Q: The target is a DUF2384 domain-containing protein from Cytophagales: MTVRMVNERLGGYGVLKHAVNNSFDLALLAEKGIPKAAIQHLADSAGIDAREIIALLPVTPRNLLRYDETDLLSNVVSDHLIALADLFAVGTRVLGNEYFLDWLHREILALGNEKPIHYLRTHAGIDLVKTELGRMEHGIFA

The starting design is a 92-residue minibinder: GFKHRFRKEEKKGGKIYKLRIDYIIENILGEGKLIIQADLFKEQEDGSFKETIWAAYVDKDFGKIKSKKKRDEYVERANKKIEKEWKKVISQ

A model of the two together, with the target as the first chain:
């Protein structure tokens, strides 16, 4: 969605150690790897327990415990974390932070009576939730 | 801000179904936007009710409606639309 909001949610320059101004910068971050510390920053900005964010990542919590805060996550984990940051930016823009957080944890009929957060382990699931947010943004009479 | 709640109850096939629609103005990125949330309550075998967000919508133009009468008409139209769709769902 907006590159600036993704950057901020991951901790900004102080955490990422790179300027993030465009989609090319995000692609390079995913390739180089994002510091483990970005997980806690994303959790804090979303108001979600970091353990819930970790559960969405393609890495085991046990393996992640071996990382220092400045260690770079793998390309796959970094790419997924960026996708989560983008989703949270979209959700906050559409619903506001407090309502979006509640919505993520409520069973939604349009999502098969599942909580949106249960879809966020894959890019396909993230896209599904983003599509639902887009539908909601169009209003009741569209 | 503006808050309004609509409730409806139906009994179908020996089960109780409840609808609740909340209307809330939220400050979203510096703009007052209307959130409309419809919750469905379905009676379970043990007599408890399972709550699901059935539908939610964001309307960015509701704050432009200055007349209380026109806001009430908007809410009534929204209630009717949601109730009509809800009745289809509980008939399945």
């Amino acid at each position: 969605m907006t590159v600036r909001m993704v950057n901020e949610r991951l901790g900004g320059y102080g955490v990422l150690k790179h300027a993030v101004n465009n989609s090319f910068d995000l692609a390079l971050l995913a390739e180089k790897g994002i510091p483990k510390a970005a997980i806690q920053h994303l959790a804090d900005s979303a108001g979600i327990d970091a353990r819930e964010i970790i559960a969405l990542l393609p890495v085991t919590p046990r393996n992640l415990l071996r990382y220092d805060e400045t260690d770079l996550l793998s390309n796959v984990v970094s790419d997924h974390l960026i996708a989560l940051a983008d989703l949270f930016a979209v959700g906050t823009r559409v619903l506001g932070n407090e309502y979006f957080l509640d919505w993520l944890h409520r069973e939604i009929l349009a999502l098969g009576n599942e909580k949106p957060i249960h879809y966020l382990r894959t890019h396909a699931g993230i896209d599904l939730v983003k599509t639902e947010l887009g539908r909601m943004e169009h209003g009741i009479f569209a | 801000g503006f808050k309004h709640r609509f409730r409806k109850e139906e009994k179908k096939g020996g089960k109780i179904y409840k609808l609740r629609i909340d209307y809330i103005i939220e400050n979203i990125l510096g703009e007052g936007k209307l959130i409309i949330q419809a919750d469905l309550f379905k009676e379970q075998e043990d007599g408890s009710f399972k709550e699901t967000i059935w539908a939610a919508y964001v309307d960015k133009d509701f704050g432009k409606i200055k007349s209380k009468k026109k806001r009430d008409e908007y809410v009534e139209r929204a209630n009717k639309k949601i109730e009509k769709e809800w009745k289809k769902v509980i008939s399945q």

Where do they meet?

A: The target's site includes helical residues R93, L95, Y99, W103 and M136, plus two loop stretches, R106 to L109 and G139 to F141. The binder faces it with three strands and a helix. All structures and effects here come from a computer model's appraisal of the interface, not from measurement.

Q: The first step is I53P. On binder strand 4, I53 rests against target R106 and I108 and forms backbone hydrogen bonds with E107 and L109. What happens?

A: Predicted binding is greatly reduced, and the variant has no reliable placement. Proline lacks a backbone NH, so it probably breaks the pairing with the target loop.

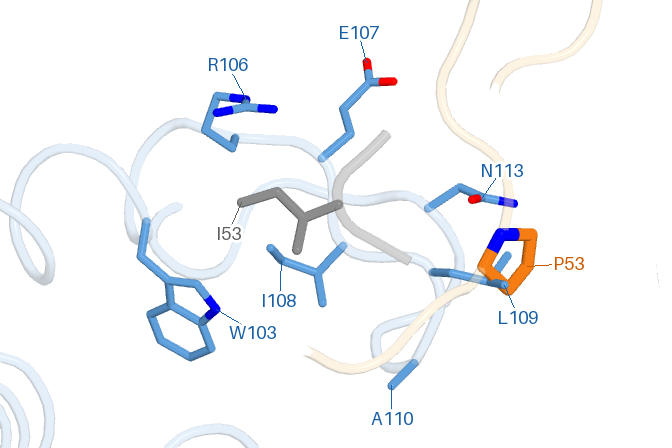
I53P is overlaid on the earlier pose near target R106 to L109, with the old side chain gray, the new one orange and target residues blue. The close-ups each come from a single predicted structure, whose polar contacts are dashed; only those that persist from model to model count as bonds in the text.

Q: What about Y57N? This strand 4 tyrosine lies against target G139 and I140.

A: The variant is predicted to bind far more weakly, with no trustworthy pose. Asparagine is likely too small and polar to replace the ring.

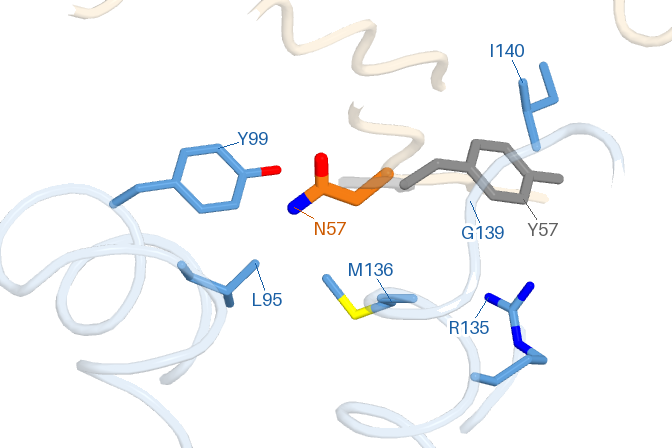
Y57N is overlaid on the earlier pose near target M136, G139 and I140.

Q: On binder strand 3, I35 contacts target Y99. How does I35K fare?

A: The predicted effect is strongly negative, and the complex's arrangement becomes uncertain. A charge is probably costly in this hydrophobic contact.

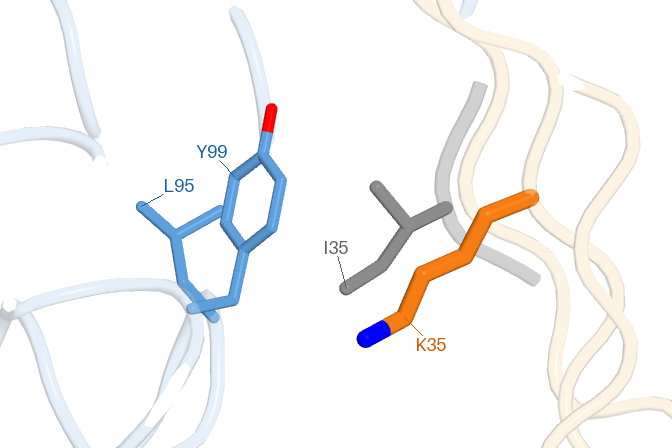
I35K is overlaid on the earlier pose beside target L95 and Y99.

Q: And I28Y, on strand 2, where isoleucine touches target V94, L95 and G96?

A: Predicted binding is essentially unchanged. Tyrosine meets target T92, G96 and N97. Elsewhere, binder K33 and V58 gain contacts while L29 and T52 lose some, so the changes may cancel.

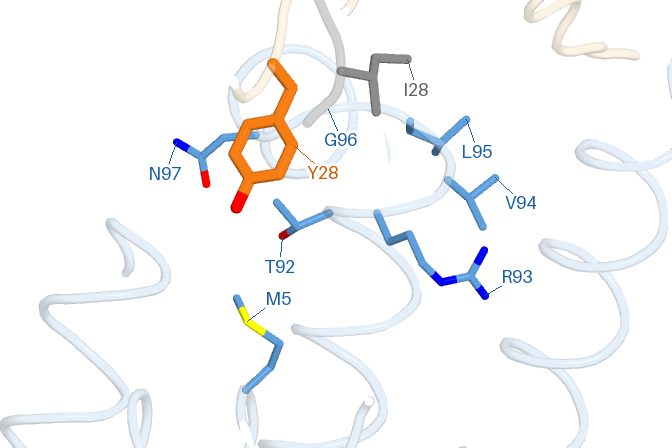
I28Y is shown with target T92 through N97.

Q: Binder K33, on strand 3, only grazes target R93. What does K33R do?

A: It makes little predicted difference. Arginine hydrogen-bonds to the backbone of R93, perhaps gaining no more than it gives up with water.

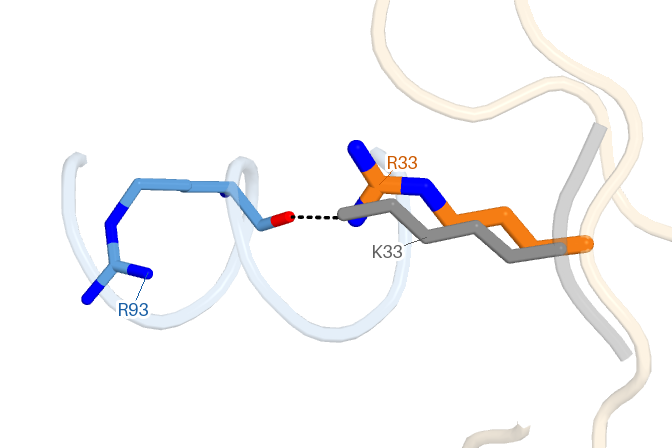
K33R is shown beside target R93.

Q: What about I35R, replacing the isoleucine against target Y99?

A: Predicted binding falls sharply, leaving no dependable pose. As with lysine, a long, charged side chain seems unsuited to this patch.

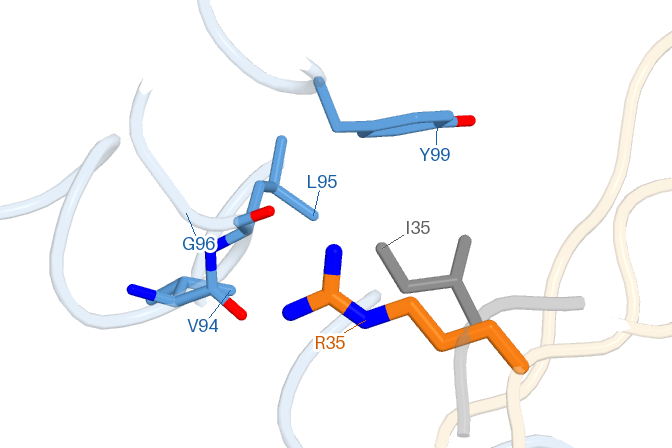
I35R is overlaid on the earlier pose near target V94, L95, G96 and Y99.

Q: In the binder's helix, I82 leans on target I140. What follows from I82S?

A: The variant is predicted to bind more weakly. Serine hardly reaches I140, probably leaving it less well covered. The starting design remains the running best.

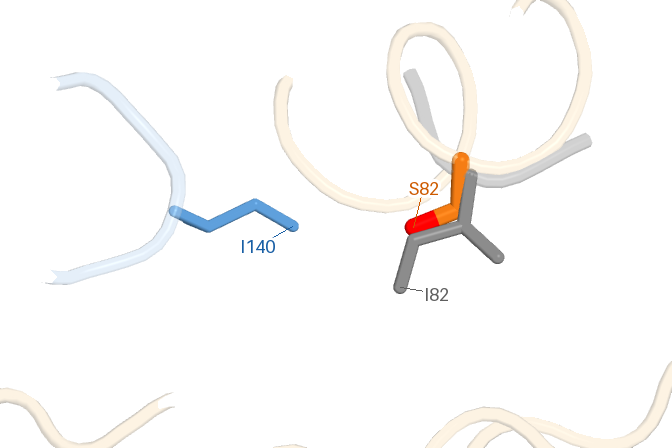
I82S is shown beside target I140.

Q: Binder I24, on strand 2, has no consistent target contact. What does I24N do?

A: Predicted binding is improved, and this variant becomes the running best. Asparagine has no lasting contact either, but binder R20 no longer sits near target R106. Less repulsion between those positive charges may help, though the link is indirect.

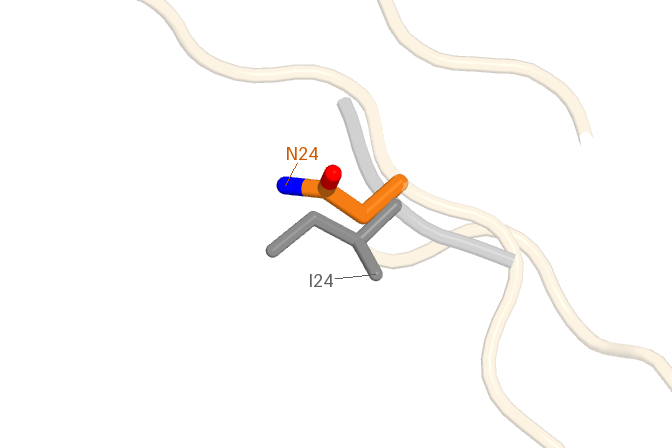
I24N is shown with no target residue close enough to draw.

Q: On strand 4, A56 just brushes target Y99 and M136. How about A56M?

A: This variant is predicted to bind more tightly, making I24N+A56M the running best. Methionine nestles against target Y99, W103 and M136, probably filling hydrophobic space that alanine leaves empty. Target Y99 also gains a hydrogen bond from binder N24 and contact with E26, while losing its bond and packing with Q37. Binder I28 loses contact with target V94.

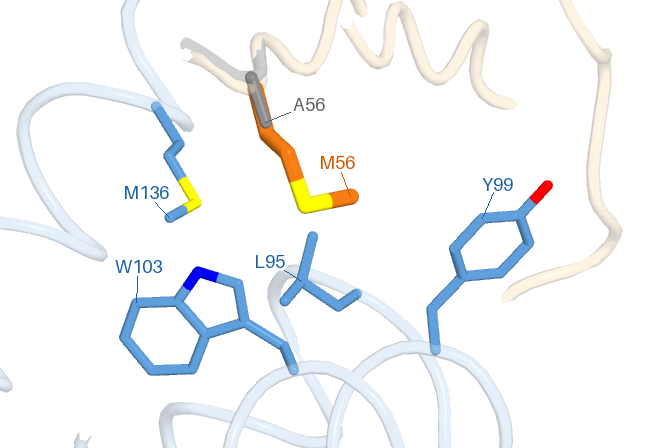
A56M is shown among target L95, Y99, W103 and M136.

Q: The binder's helix places K81 against target I140 and F141. What comes of K81F?

A: Predicted binding stays about level. Phenylalanine touches I140 but not F141, and binder A78 loses its contact with I140, which may offset any benefit from the ring.

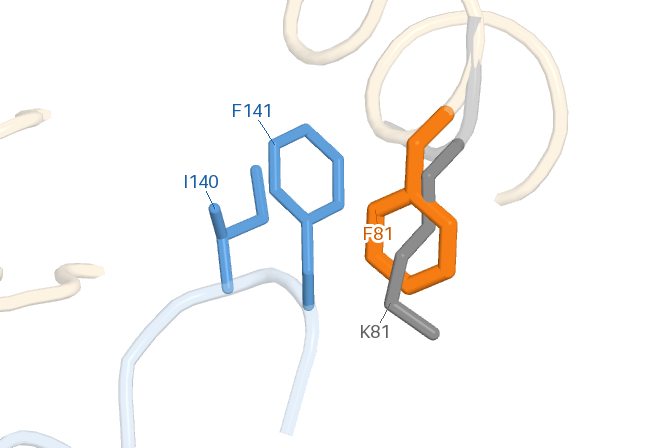
K81F is shown with target I140 and F141.

Q: And I82Y, at the neighboring isoleucine that contacts target I140?

A: The predicted effect is neutral. Tyrosine keeps that contact, while binder A78 switches from target I140 to F141. Taken with serine, this suggests that position 82 needs enough nonpolar surface but gains nothing from extra bulk.

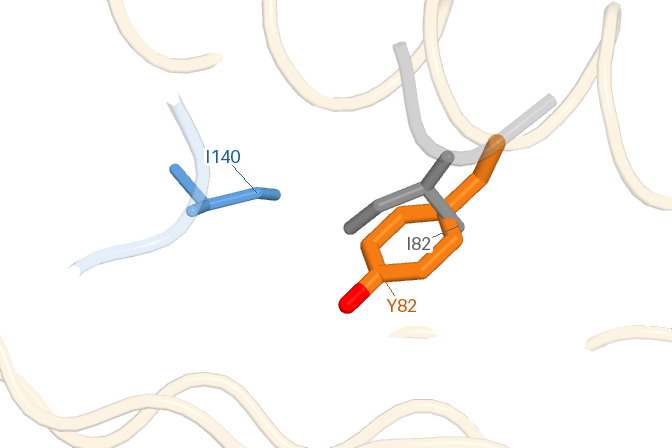
I82Y is shown beside target I140.

Q: Binder I36 also meets target I140, from strand 3. What does I36Y do?

A: Predicted binding is reduced. Tyrosine still touches I140, so the contacts don't explain the loss. There may be less room for a ring here.

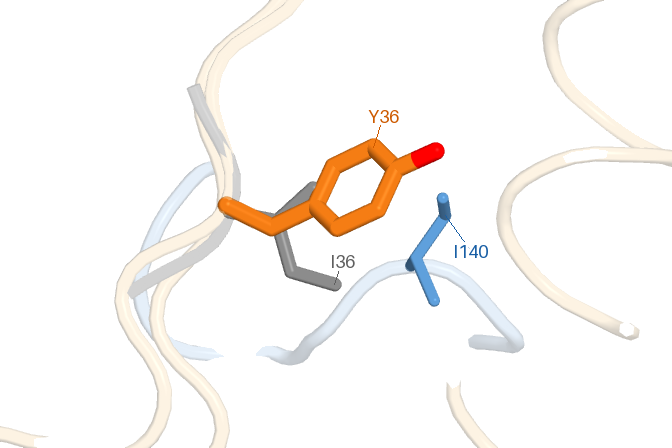
I36Y is shown beside target I140.

Q: On strand 4, W54 sits against target L109. How does W54L compare?

A: The predicted effect is positive, and the running best becomes I24N+A56M+W54L. Leucine only skims L109, while binder E51 gains packing against target R106. Possibly the smaller side chain lets the strand settle better along the target loop.

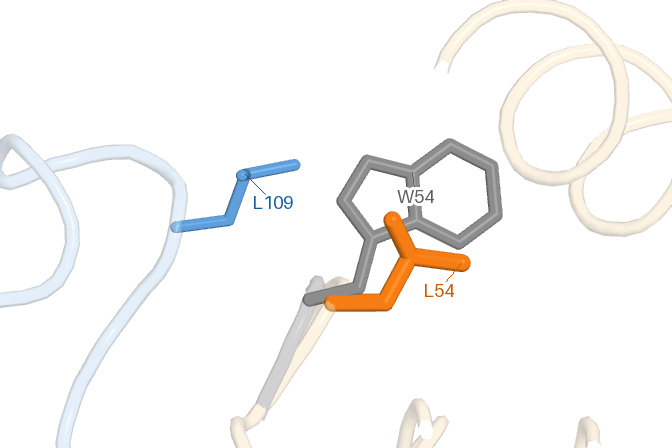
W54L is shown beside target L109.

Q: What about Y57F, at the tyrosine lying on target G139 and I140?

A: Predicted binding is about the same, and phenylalanine keeps both contacts. Given the result with asparagine, the ring seems to matter and the hydroxyl seems dispensable.

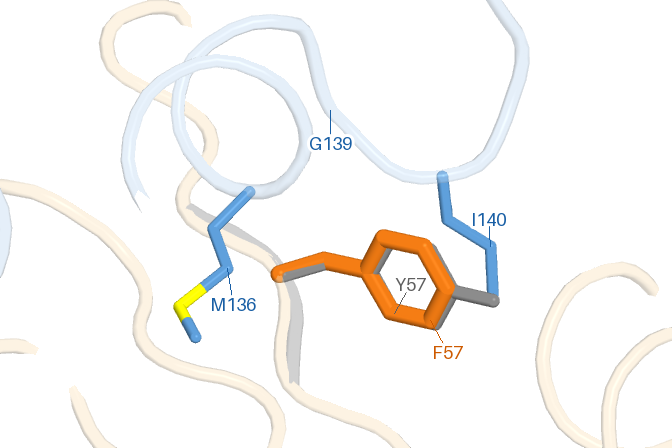
Y57F is shown with target M136, G139 and I140.

Q: K42E reverses a charge on strand 3, where lysine makes no persistent target contact. What is the result?

A: There is no appreciable change in predicted binding. Glutamate finds no regular partner either, so the charge probably lies too far from the target to matter.

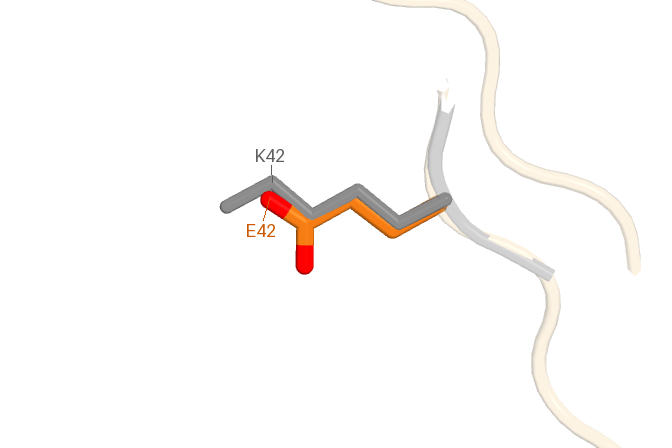
K42E is shown with no target residue within drawing range.

Q: In the running best, K81 touches target I140 and hydrogen-bonds to its backbone. What does K81Y do?

A: The variant is predicted to bind about as tightly. Tyrosine touches I140 without the hydrogen bond, so its ring may compensate for that loss.

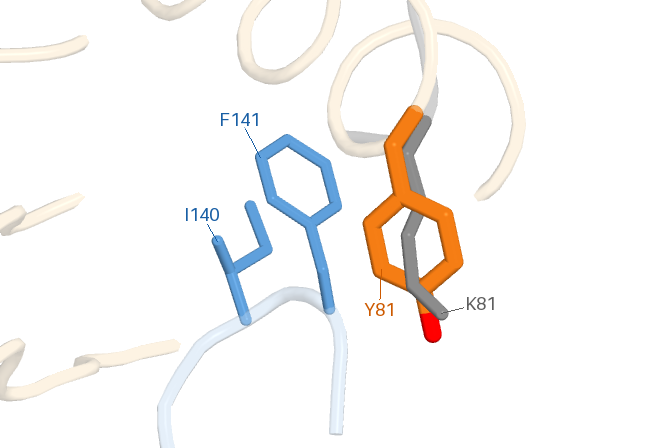
K81Y is shown with target I140 and F141.

Q: On strand 3, Q37 now has only glancing contact with target Y99 and R106. How does Q37S fare?

A: Predicted binding holds steady. Serine grazes Y99, and binder E26 gains a hydrogen bond to it. Binder I35 and E51 lose packing against target L95 and R106, respectively, which plausibly balances the gain.

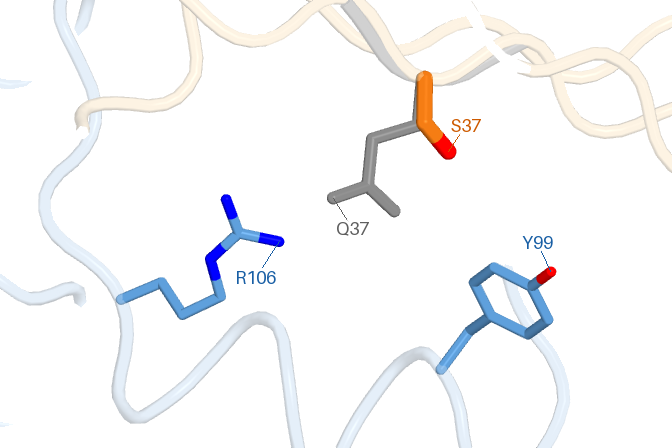
Q37S is shown with target Y99 and R106.

Q: And I35L, where the binder's isoleucine now contacts target L95 and Y99?

A: This mutation leaves predicted binding essentially unchanged. Leucine keeps the Y99 contact but not the one with L95. Binder E26 replaces N24 in hydrogen-bonding to Y99, and I28 regains target V94. Unlike lysine and arginine, leucine keeps the position hydrophobic, which probably explains the tolerance.

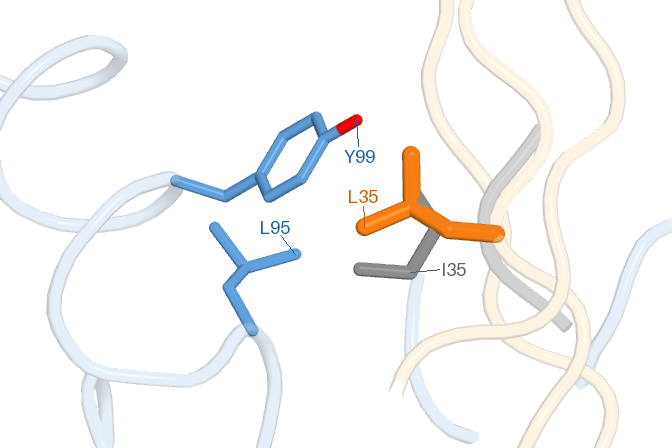
I35L is shown with target L95 and Y99.

Q: Which design is best overall?

A: It is I24N+A56M+W54L, predicted to bind far more tightly than the start: GFKHRFRKEEKKGGKIYKLRIDYNIENILGEGKLIIQADLFKEQEDGSFKETILAMYVDKDFGKIKSKKKRDEYVERANKKIEKEWKKVISQ

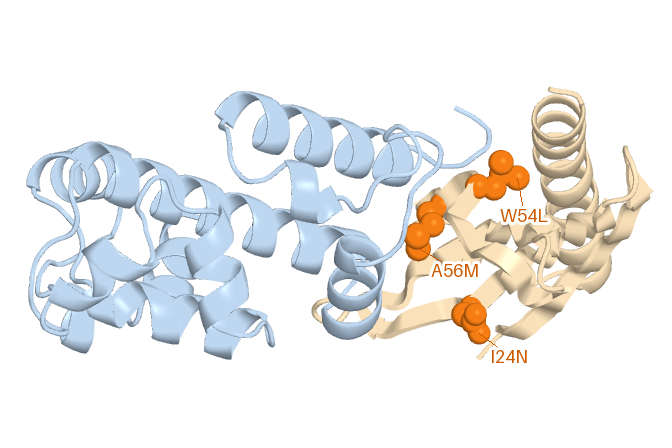
The whole final complex is shown with the target pale blue, the binder pale orange and the side chains of I24N+A56M+W54L as orange spheres.

Q: What does this target want from a binder?

A: The predictions favor a strand that pairs with the target's backbone, through binder I53 at target E107 and L109, and binder V58 at target M136 and G139. Alongside it, binder D39 and E51 form modelled salt bridges with target R106, and binder K50 with target E107, though no step tests them.

They also favor hydrophobic cover for two patches. Around target Y99, that means methionine at binder position 56 and isoleucine or leucine at 35. Around target I140, it means an aromatic ring at 57, isoleucine over tyrosine at 36, and a sizeable side chain such as isoleucine or tyrosine at 82. Leucine is preferred to tryptophan at 54, and asparagine to isoleucine at 24, while positions 28, 33, 37, 42 and 81 tolerate the mutations tried.

Above all, the predictions argue against proline at 53, a positive charge at 35, and a small polar residue at 57 or, less severely, at 82.